Student: The target is a radical SAM domain protein from Nitrososphaeria, possibly just one domain of it: MQKILNDNHWFPAATIIIGWPDETPDDVQYTIDMMSDFREMNFRGLVAPLLYQDFSEKNSMHFGNLNEAQFTLFWKCWENNLRVINDIIPIILRNKTYGPPMKVFMYGILKAGTWAIMRYLRGLCKDLFNGRTPDEIIDKYARSRSISAPKIQTKKL

The starting minibinder is: SPPRPKRLWLIDEEFIGKDGKIYYNAYVYDPNTGELELIDTVPDEELQEYMLKHHKKYPIIILHN

Structure prediction before any mutation:
């Protein structure tokens, strides 16, 4: 009788793993579709993408080895985080003793950090995929979704 | 062909069992209905092998406390 969620679909922080040893393009696309579903249902949690690491290091994933689908998933996670951080900061800071100038400062730092990661990924995309931008890559992977049913938010977990 | 069911593995909440080991609960979650079903309780030392076996069926999401 353990409860994971106190309200519908709220996850304060989450991790996914990219680059599983037997990962196929279809496996990656399924996870990209999940991130699209999270956007549609306004999922209010950070999603940290991590590259698969093995203690033996034989099967470890590196940024230089990302394919287009894996890059798209990594990008979609940070796109989610950029969307969510704007919604979460006021909630996080509401109960703090910070004055308005400190709250604005904390907002700026958190937003700049996410923007810096997105900027790094733009450079990585250029290096990996013959000078293309993320926008030129990610559109290919938007096509397998079905329209989600709107009833997700009516259930308690 | 129809799209795959929109399910995911939720791996959540480490707790310390009576044996002093860290454990995780593995759930199947349906984000369309909000339904959540506990499938397994997995010790920390077995978690990576568990995820390697199961990631092919549904995406794995790991929740942090």
């Amino acid at each position: 009788m353990q409860k994971i969620l106190n309200d519908n679909h709220w996850f304060p922080a989450a991790t996914i793993i990219i680059g599983w040893p037997d990962e196929t393009p279809d496996d990656v696309q399924y996870t990209i579709d999940m991130m699209s579903d999270f956007r549609e249902m306004n999922f209010r949690g950070l999603v940290a993408p991590l590259l698969y690491q093995d203690f033996s290091e034989k099967n470890s994933m590196h940024f230089g080895n990302l394919n287009e689908a894996q890059f798209t998933l990594f990008w979609k996670c940070w796109e989610n985080n950029l969307r969510v951080i704007n919604d979460i900061i006021p909630i996080i800071l509401r109960n703090k003793t910070y004055g308005p100038p400190m709250k604005v400062f904390m907002y700026g730092i958190l937003k700049a950090g996410t923007w810096a990661i997105m900027r790094y990924l733009r450079g990585l995309c250029k290096d990996l995929f013959n000078g293309r931008t993320p926008d030129e890559i990610i559109d290919k992977y938007a096509r397998s979704r079905s329209i989600s049913a709107p009833k997700i938010q009516t259930k308690k977990l | 062909s129809p799209p795959r069911p929109k399910r995911l593995w939720l791996i959540d909440e480490e707790f310390i069992g009576k044996d002093g080991k860290i454990y995780y609960n593995a759930y199947v979650y349906d984000p369309n209905t909000g339904e959540l079903e506990l499938i397994d309780t997995v010790p920390d030392e077995e978690l990576q092998e568990y995820m390697l076996k199961h990631h092919k069926k549904y995406p794995i999401i790991i929740l942090h406390n």

Tutor: All structures and binding outcomes here are computed, and none comes from an experiment.

Student: Gain, loss or no change from proline in place of the binder's Leu8 and arginine in place of His55?

Tutor: A large predicted loss, with no reliable pose. Leu8, on the first strand, lay against the target's Met34 and Phe38; helical His55 met its Trp20 and hydrogen-bonded to Asp22. Proline suits strands poorly, but either replacement could be responsible.

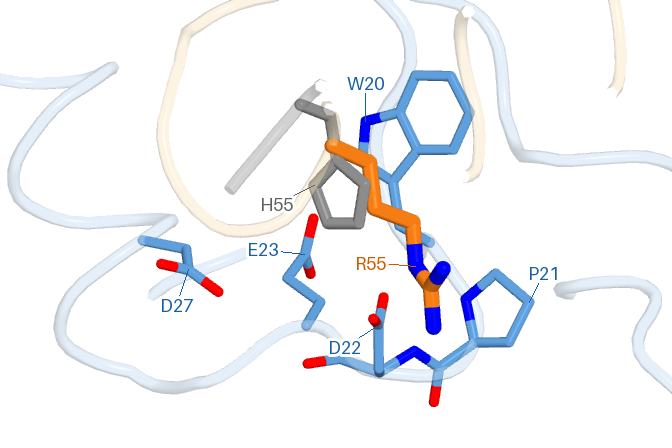
Arginine in place of His55, overlaid on the earlier pose near Trp20 and Asp22, with the old side chain gray, the new orange and target residues blue. These views use one predicted model apiece and draw its polar contacts as dashes; the description keeps to bonds found in a majority of the models.

Student: How do arginine in place of Lys6 and glutamate in place of Leu36 change affinity?

Tutor: They are predicted to raise it, and both carry forward. Loop residue Lys6 had no stable contact. In a shifted pose, arginine rests on the target's Tyr30 and forms salt bridges with Asp33 and Asp37. Strand position 36 only grazes the target before and after. The charge pairing may help, though the replacements aren't separated.

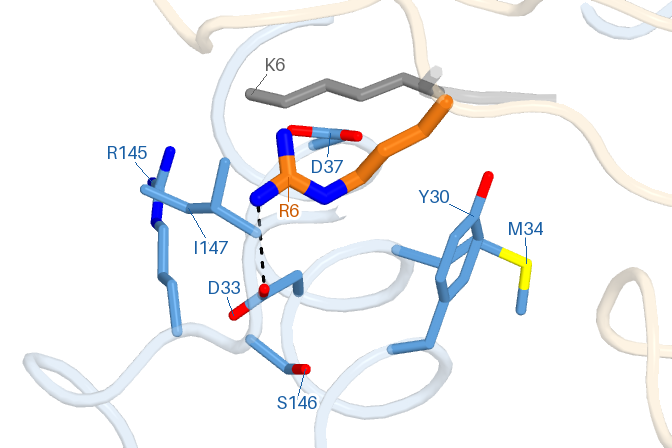
Arginine in place of Lys6, near the target's Tyr30, Asp33 and Asp37.

Student: Is the mutant with tyrosine in place of His55 worth pursuing?

Tutor: No, predicted binding is far worse than for the running best. Both rings touch the target's Trp20 and hydrogen-bond to Pro21's backbone, so local contacts don't explain it. The pose moves, and the binder's Pro59 loses the target's Met34.

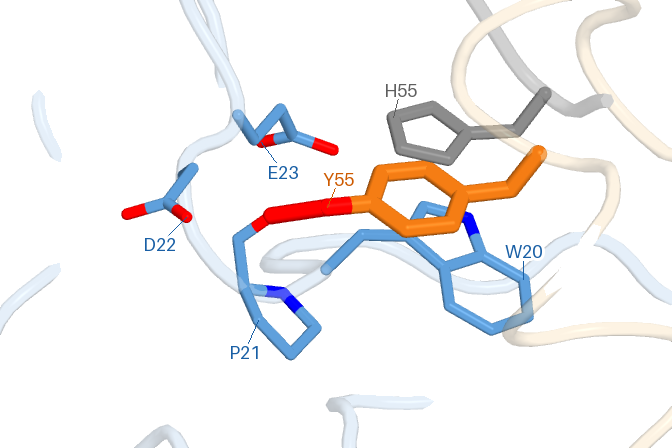
Tyrosine in place of His55, beside the target's Trp20 and Pro21.

Student: Does tyrosine in place of Leu63 help or hurt?

Tutor: It hurts badly in the prediction, leaving no dependable pose. Leu63, on the binder's fourth strand, sat against the target's Phe11. A bulkier ring with a polar tip may not fit there.

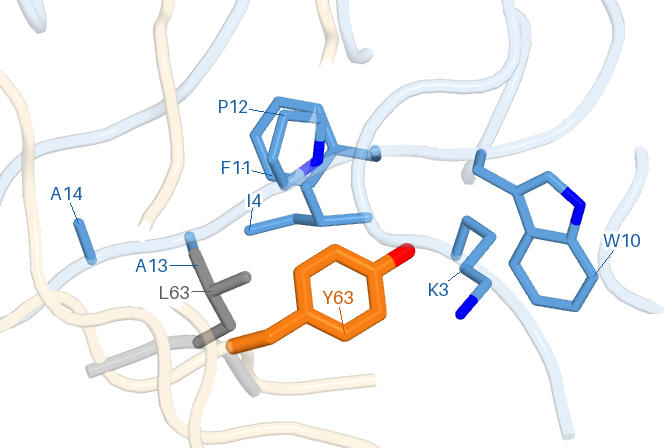
Tyrosine in place of Leu63, near the target's Phe11.

Student: Gain, loss or no change from tryptophan in place of Gln48 and glutamine in place of Tyr58?

Tutor: A large computed loss, with the pose uncertain. Helical Gln48 only brushed the target's Tyr52, and loop residue Tyr58 its Tyr30. Such faint contacts don't explain the result.

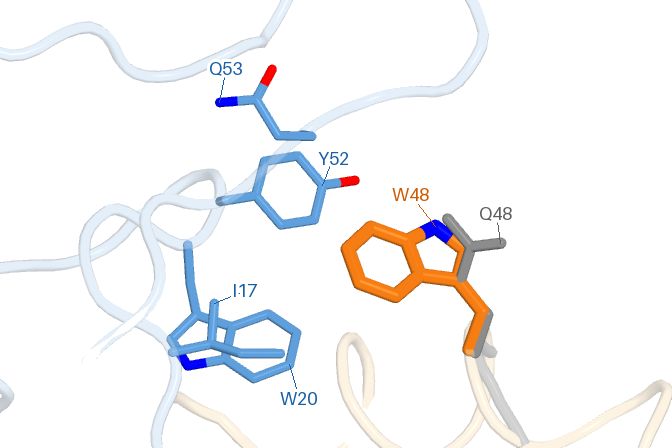
Tryptophan in place of Gln48, overlaid on the earlier pose near the target's Tyr52 and Gln53.

Student: How do glutamate in place of Pro5 and leucine in place of Arg6 change affinity?

Tutor: They are expected to lower it sharply. Position 5 goes from grazing the target's Tyr30 to a backbone hydrogen bond with it. Leucine trades arginine's salt bridges for the target's Met34, Phe38 and Met41. The binder shifts, its Pro59 losing Thr31 and its Ile61 losing Phe38. Leucine may compete for that hydrophobic patch, though glutamate could contribute too.

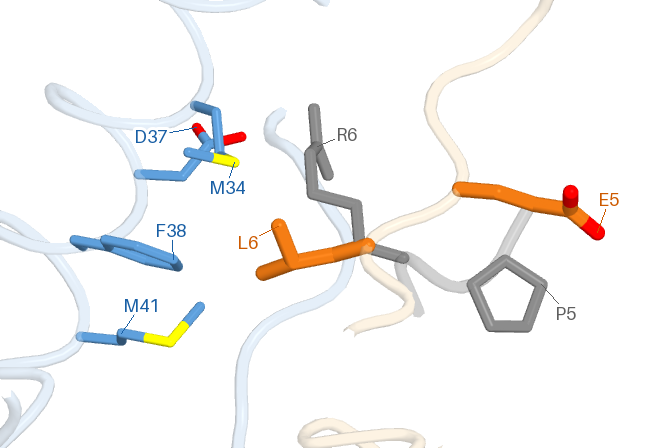
Leucine in place of Arg6 and glutamate in place of Pro5, near the target's Met34, Phe38 and Met41, with the old binder overlaid on the new pose.

Student: Is the mutant with leucine in place of Pro59 worth pursuing?

Tutor: No, it is modelled to bind far worse. This loop proline nestled against the target's Tyr30, Thr31 and Met34; leucine keeps only Thr31. As the pose moves, the binder's Leu63 gains Ala14, but its Ile61 loses Phe38. Proline's rigid ring probably positions the following strand.

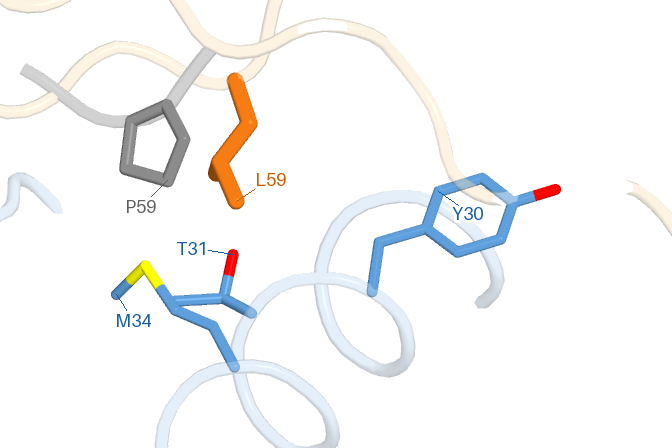
Leucine in place of Pro59, by the target's Tyr30, Thr31 and Met34.

Student: Do leucine in place of Lys56 and tryptophan in place of Tyr58 help or hurt?

Tutor: They hurt greatly in the model, and no clear pose emerges. Helical Lys56 formed a salt bridge with the target's Asp27 and a hydrogen bond to Asp22's backbone. Leucine's side chain can make neither, a plausible cause. Tyr58 merely skimmed Tyr30, but tryptophan's bulk could also matter.

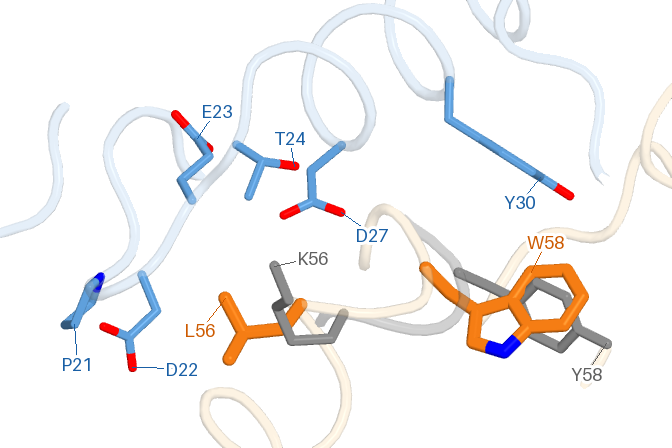
Leucine in place of Lys56 and tryptophan in place of Tyr58, overlaid on the earlier pose near the target's Asp22, Asp27 and Tyr30.

Student: Gain, loss or no change from glutamine in place of Asp12 and valine in place of Ile62?

Tutor: A large predicted loss. Strand position 12 has no lasting contact either way, and valine preserves the backbone pairing with the target's Thr15. The pose shifts and the binder's His64 loses its packing against Ala13, but the replaced residues' contacts don't reveal why.

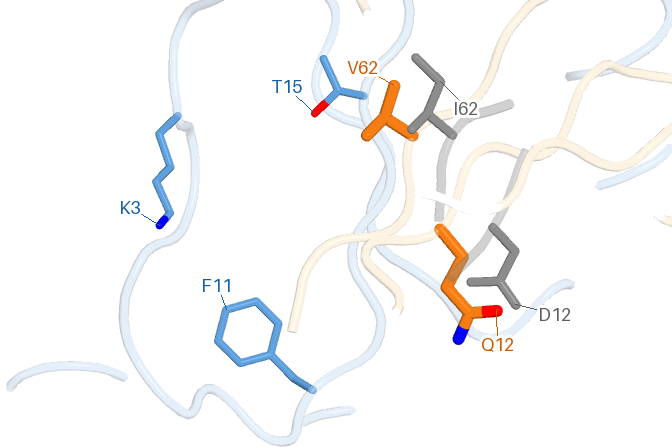
Valine in place of Ile62 and glutamine in place of Asp12, with the target's Lys3, Phe11 and Thr15.

Student: How does isoleucine in place of His64 change affinity?

Tutor: It is computed to fall steeply, with no trustworthy pose. On the fourth strand, His64 paired backbones with the target's Ala13, covered Ala13 through Thr15, and hydrogen-bonded to Thr15. Isoleucine lacks the flat, polar ring that probably suits this strand surface.

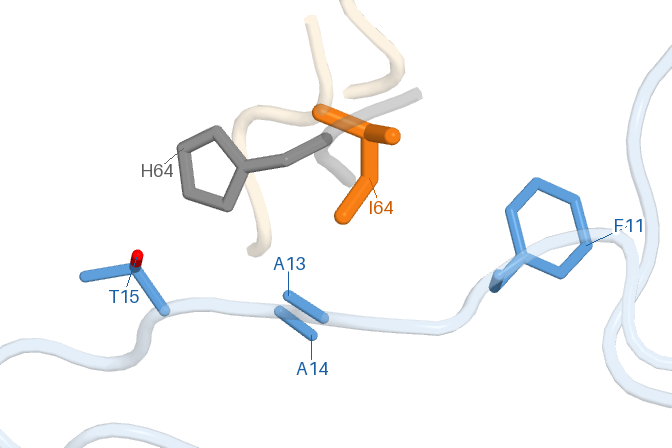
Isoleucine in place of His64, overlaid on the earlier pose by the target's Ala13, Ala14 and Thr15.

Student: Is the mutant with tyrosine in place of Leu8 worth pursuing?

Tutor: Yes, it is predicted to bind better and becomes the running best. Leucine had come to only graze the target's Met34. Tyrosine lies against Met34, Asp37 and Phe38 and hydrogen-bonds to Asp37; a ring tipped with a hydroxyl seems suited to this hydrophobic patch with an acidic rim. The pose adjusts, bringing the binder's Arg4 and Pro5 onto Tyr30, and its Arg6 onto Ile147.

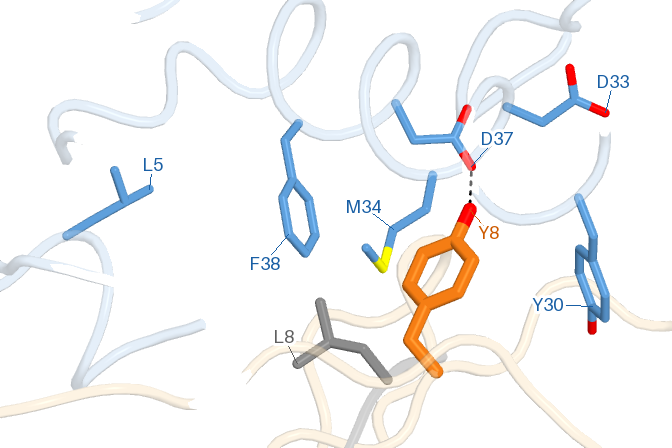
Tyrosine in place of Leu8, beside the target's Met34, Asp37 and Phe38.

Student: Do tyrosine in place of His55 and valine in place of Ile61 help or hurt?

Tutor: They hurt predicted binding badly. Tyrosine keeps the target's Trp20 and adds Ile17, but loses the Asp22 hydrogen bond. Ile61, on the fourth strand, fitted among the target's Ala14, Ile16, Met34 and Phe38; valine only pairs backbones with Thr15. The shifted binder also loses contacts through its Tyr29, Gln48 and Lys56. Valine may be too short, though this pair cannot establish that.

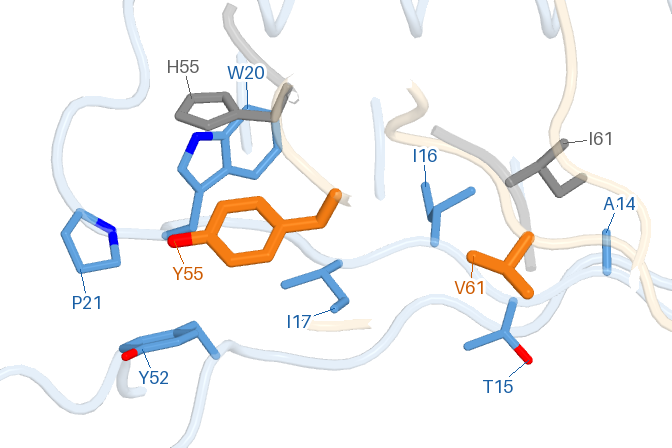
Valine in place of Ile61 and tyrosine in place of His55, near the target's Thr15, Ile16 and Trp20.

Student: Gain, loss or no change from lysine in place of Arg6 and tyrosine in place of His55?

Tutor: Essentially no predicted change, so the running best stays. Lysine retains the salt bridge to the target's Asp37 and exchanges Ile147 for Arg145. Tyrosine keeps Trp20, trading Asp22 for Glu23 and Pro21's backbone. The binder's Asn32 gains a hydrogen bond to Ser148's backbone. Preserving both charge and ring may be enough.

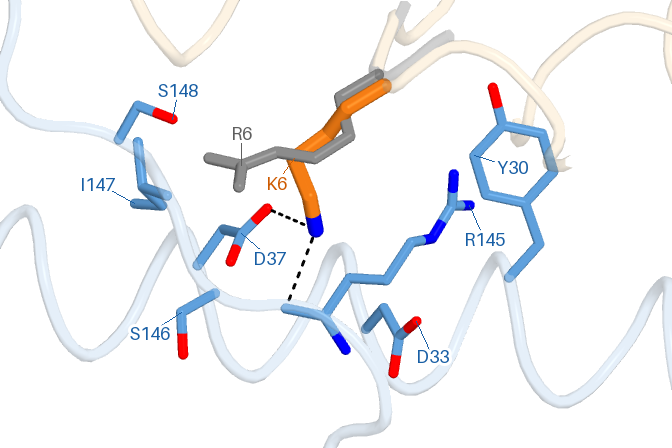
Lysine in place of Arg6, near the target's Asp37, Arg145 and Ile147.

Student: How do glutamine in place of Lys56 and aspartate in place of Lys57 change affinity?

Tutor: They lower it greatly in the prediction. Glutamine loses lysine's bonds to the target's Asp22 and Asp27, and neighbouring position 57 loses a faint touch on Tyr30. The pose moves, bringing the binder's Asn65 onto Trp10. Removing two positive charges and adding a negative one probably suits this acidic region poorly.

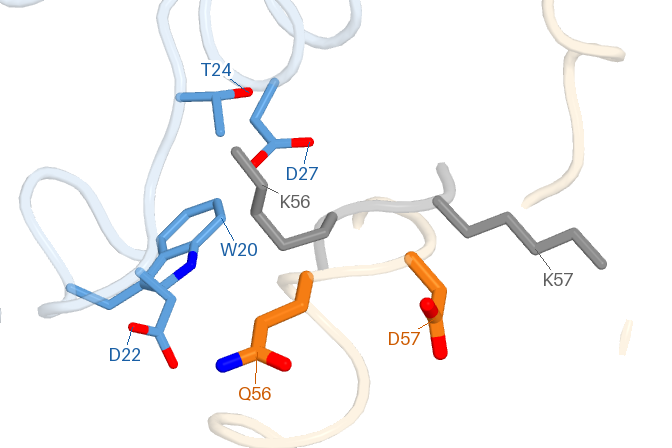
Glutamine in place of Lys56 and aspartate in place of Lys57, near the target's Asp22 and Asp27.

Student: Is the mutant with tyrosine in place of His55 and glycine in place of Ile61 worth pursuing?

Tutor: No, expected binding is far worse, with no settled pose. Histidine's bond to the target's Asp22 is at stake again, while glycine offers nothing to fill Ile61's hydrophobic pocket and may loosen the strand.

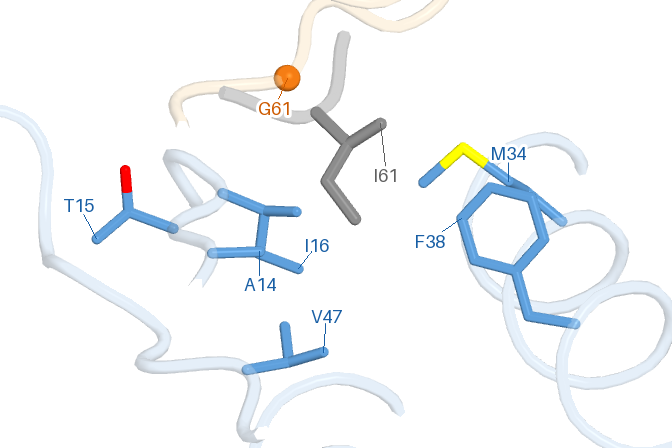
Glycine in place of Ile61, overlaid on the earlier pose among the target's Ala14, Ile16, Met34 and Phe38.

Student: Does tyrosine in place of His55, alone on the running best, help or hurt?

Tutor: Neither, by the prediction, so histidine stays. Tyrosine again keeps the target's Trp20 and swaps Asp22 for Glu23 and Pro21's backbone. This points to valine and glycine at 61 as the causes of those paired losses. The same replacement fared far worse before Tyr8 arrived, so tolerance apparently depends on the surrounding design.

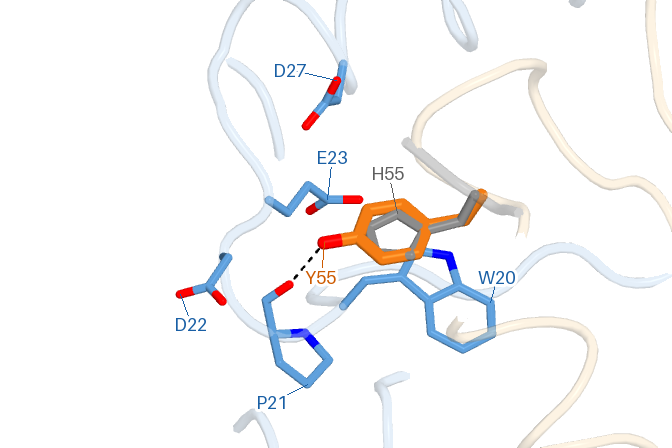
Tyrosine in place of His55, beside the target's Trp20, Pro21, Asp22 and Glu23.

Student: Which design is best overall?

Tutor: The one carrying Arg6, Tyr8 and Glu36, predicted to bind far better than the start, with a confidently modelled interface: SPPRPRRYWLIDEEFIGKDGKIYYNAYVYDPNTGEEELIDTVPDEELQEYMLKHHKKYPIIILHN

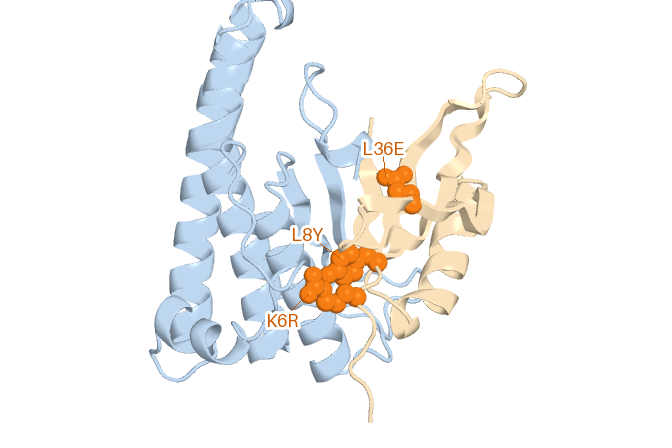
The final complex, with the target pale blue, the binder pale orange and side chains differing from the start as orange spheres.

Student: What does this target want from a binder?

Tutor: The predictions favor a strand paired with the target's Ala13 and Thr15, with the binder's Ile61 filling the hydrophobic pocket, Leu63 alongside and His64 supplying a polar ring. Against the target's helix, they favor rigid Pro59 and an aromatic hydrogen-bond donor, Tyr8. The target's Trp20 is covered by the binder's Met51, Leu52 and a ring at 55, where histidine is the safer choice. Positive side chains at 6 and 56 appear to suit the target's Asp37 and Asp27, though that evidence comes from paired replacements.

The predictions argue against shrinking Ile61, tyrosine at 63, isoleucine at 64, leucine at 59, and stripping positive charge beside the target's acidic patches.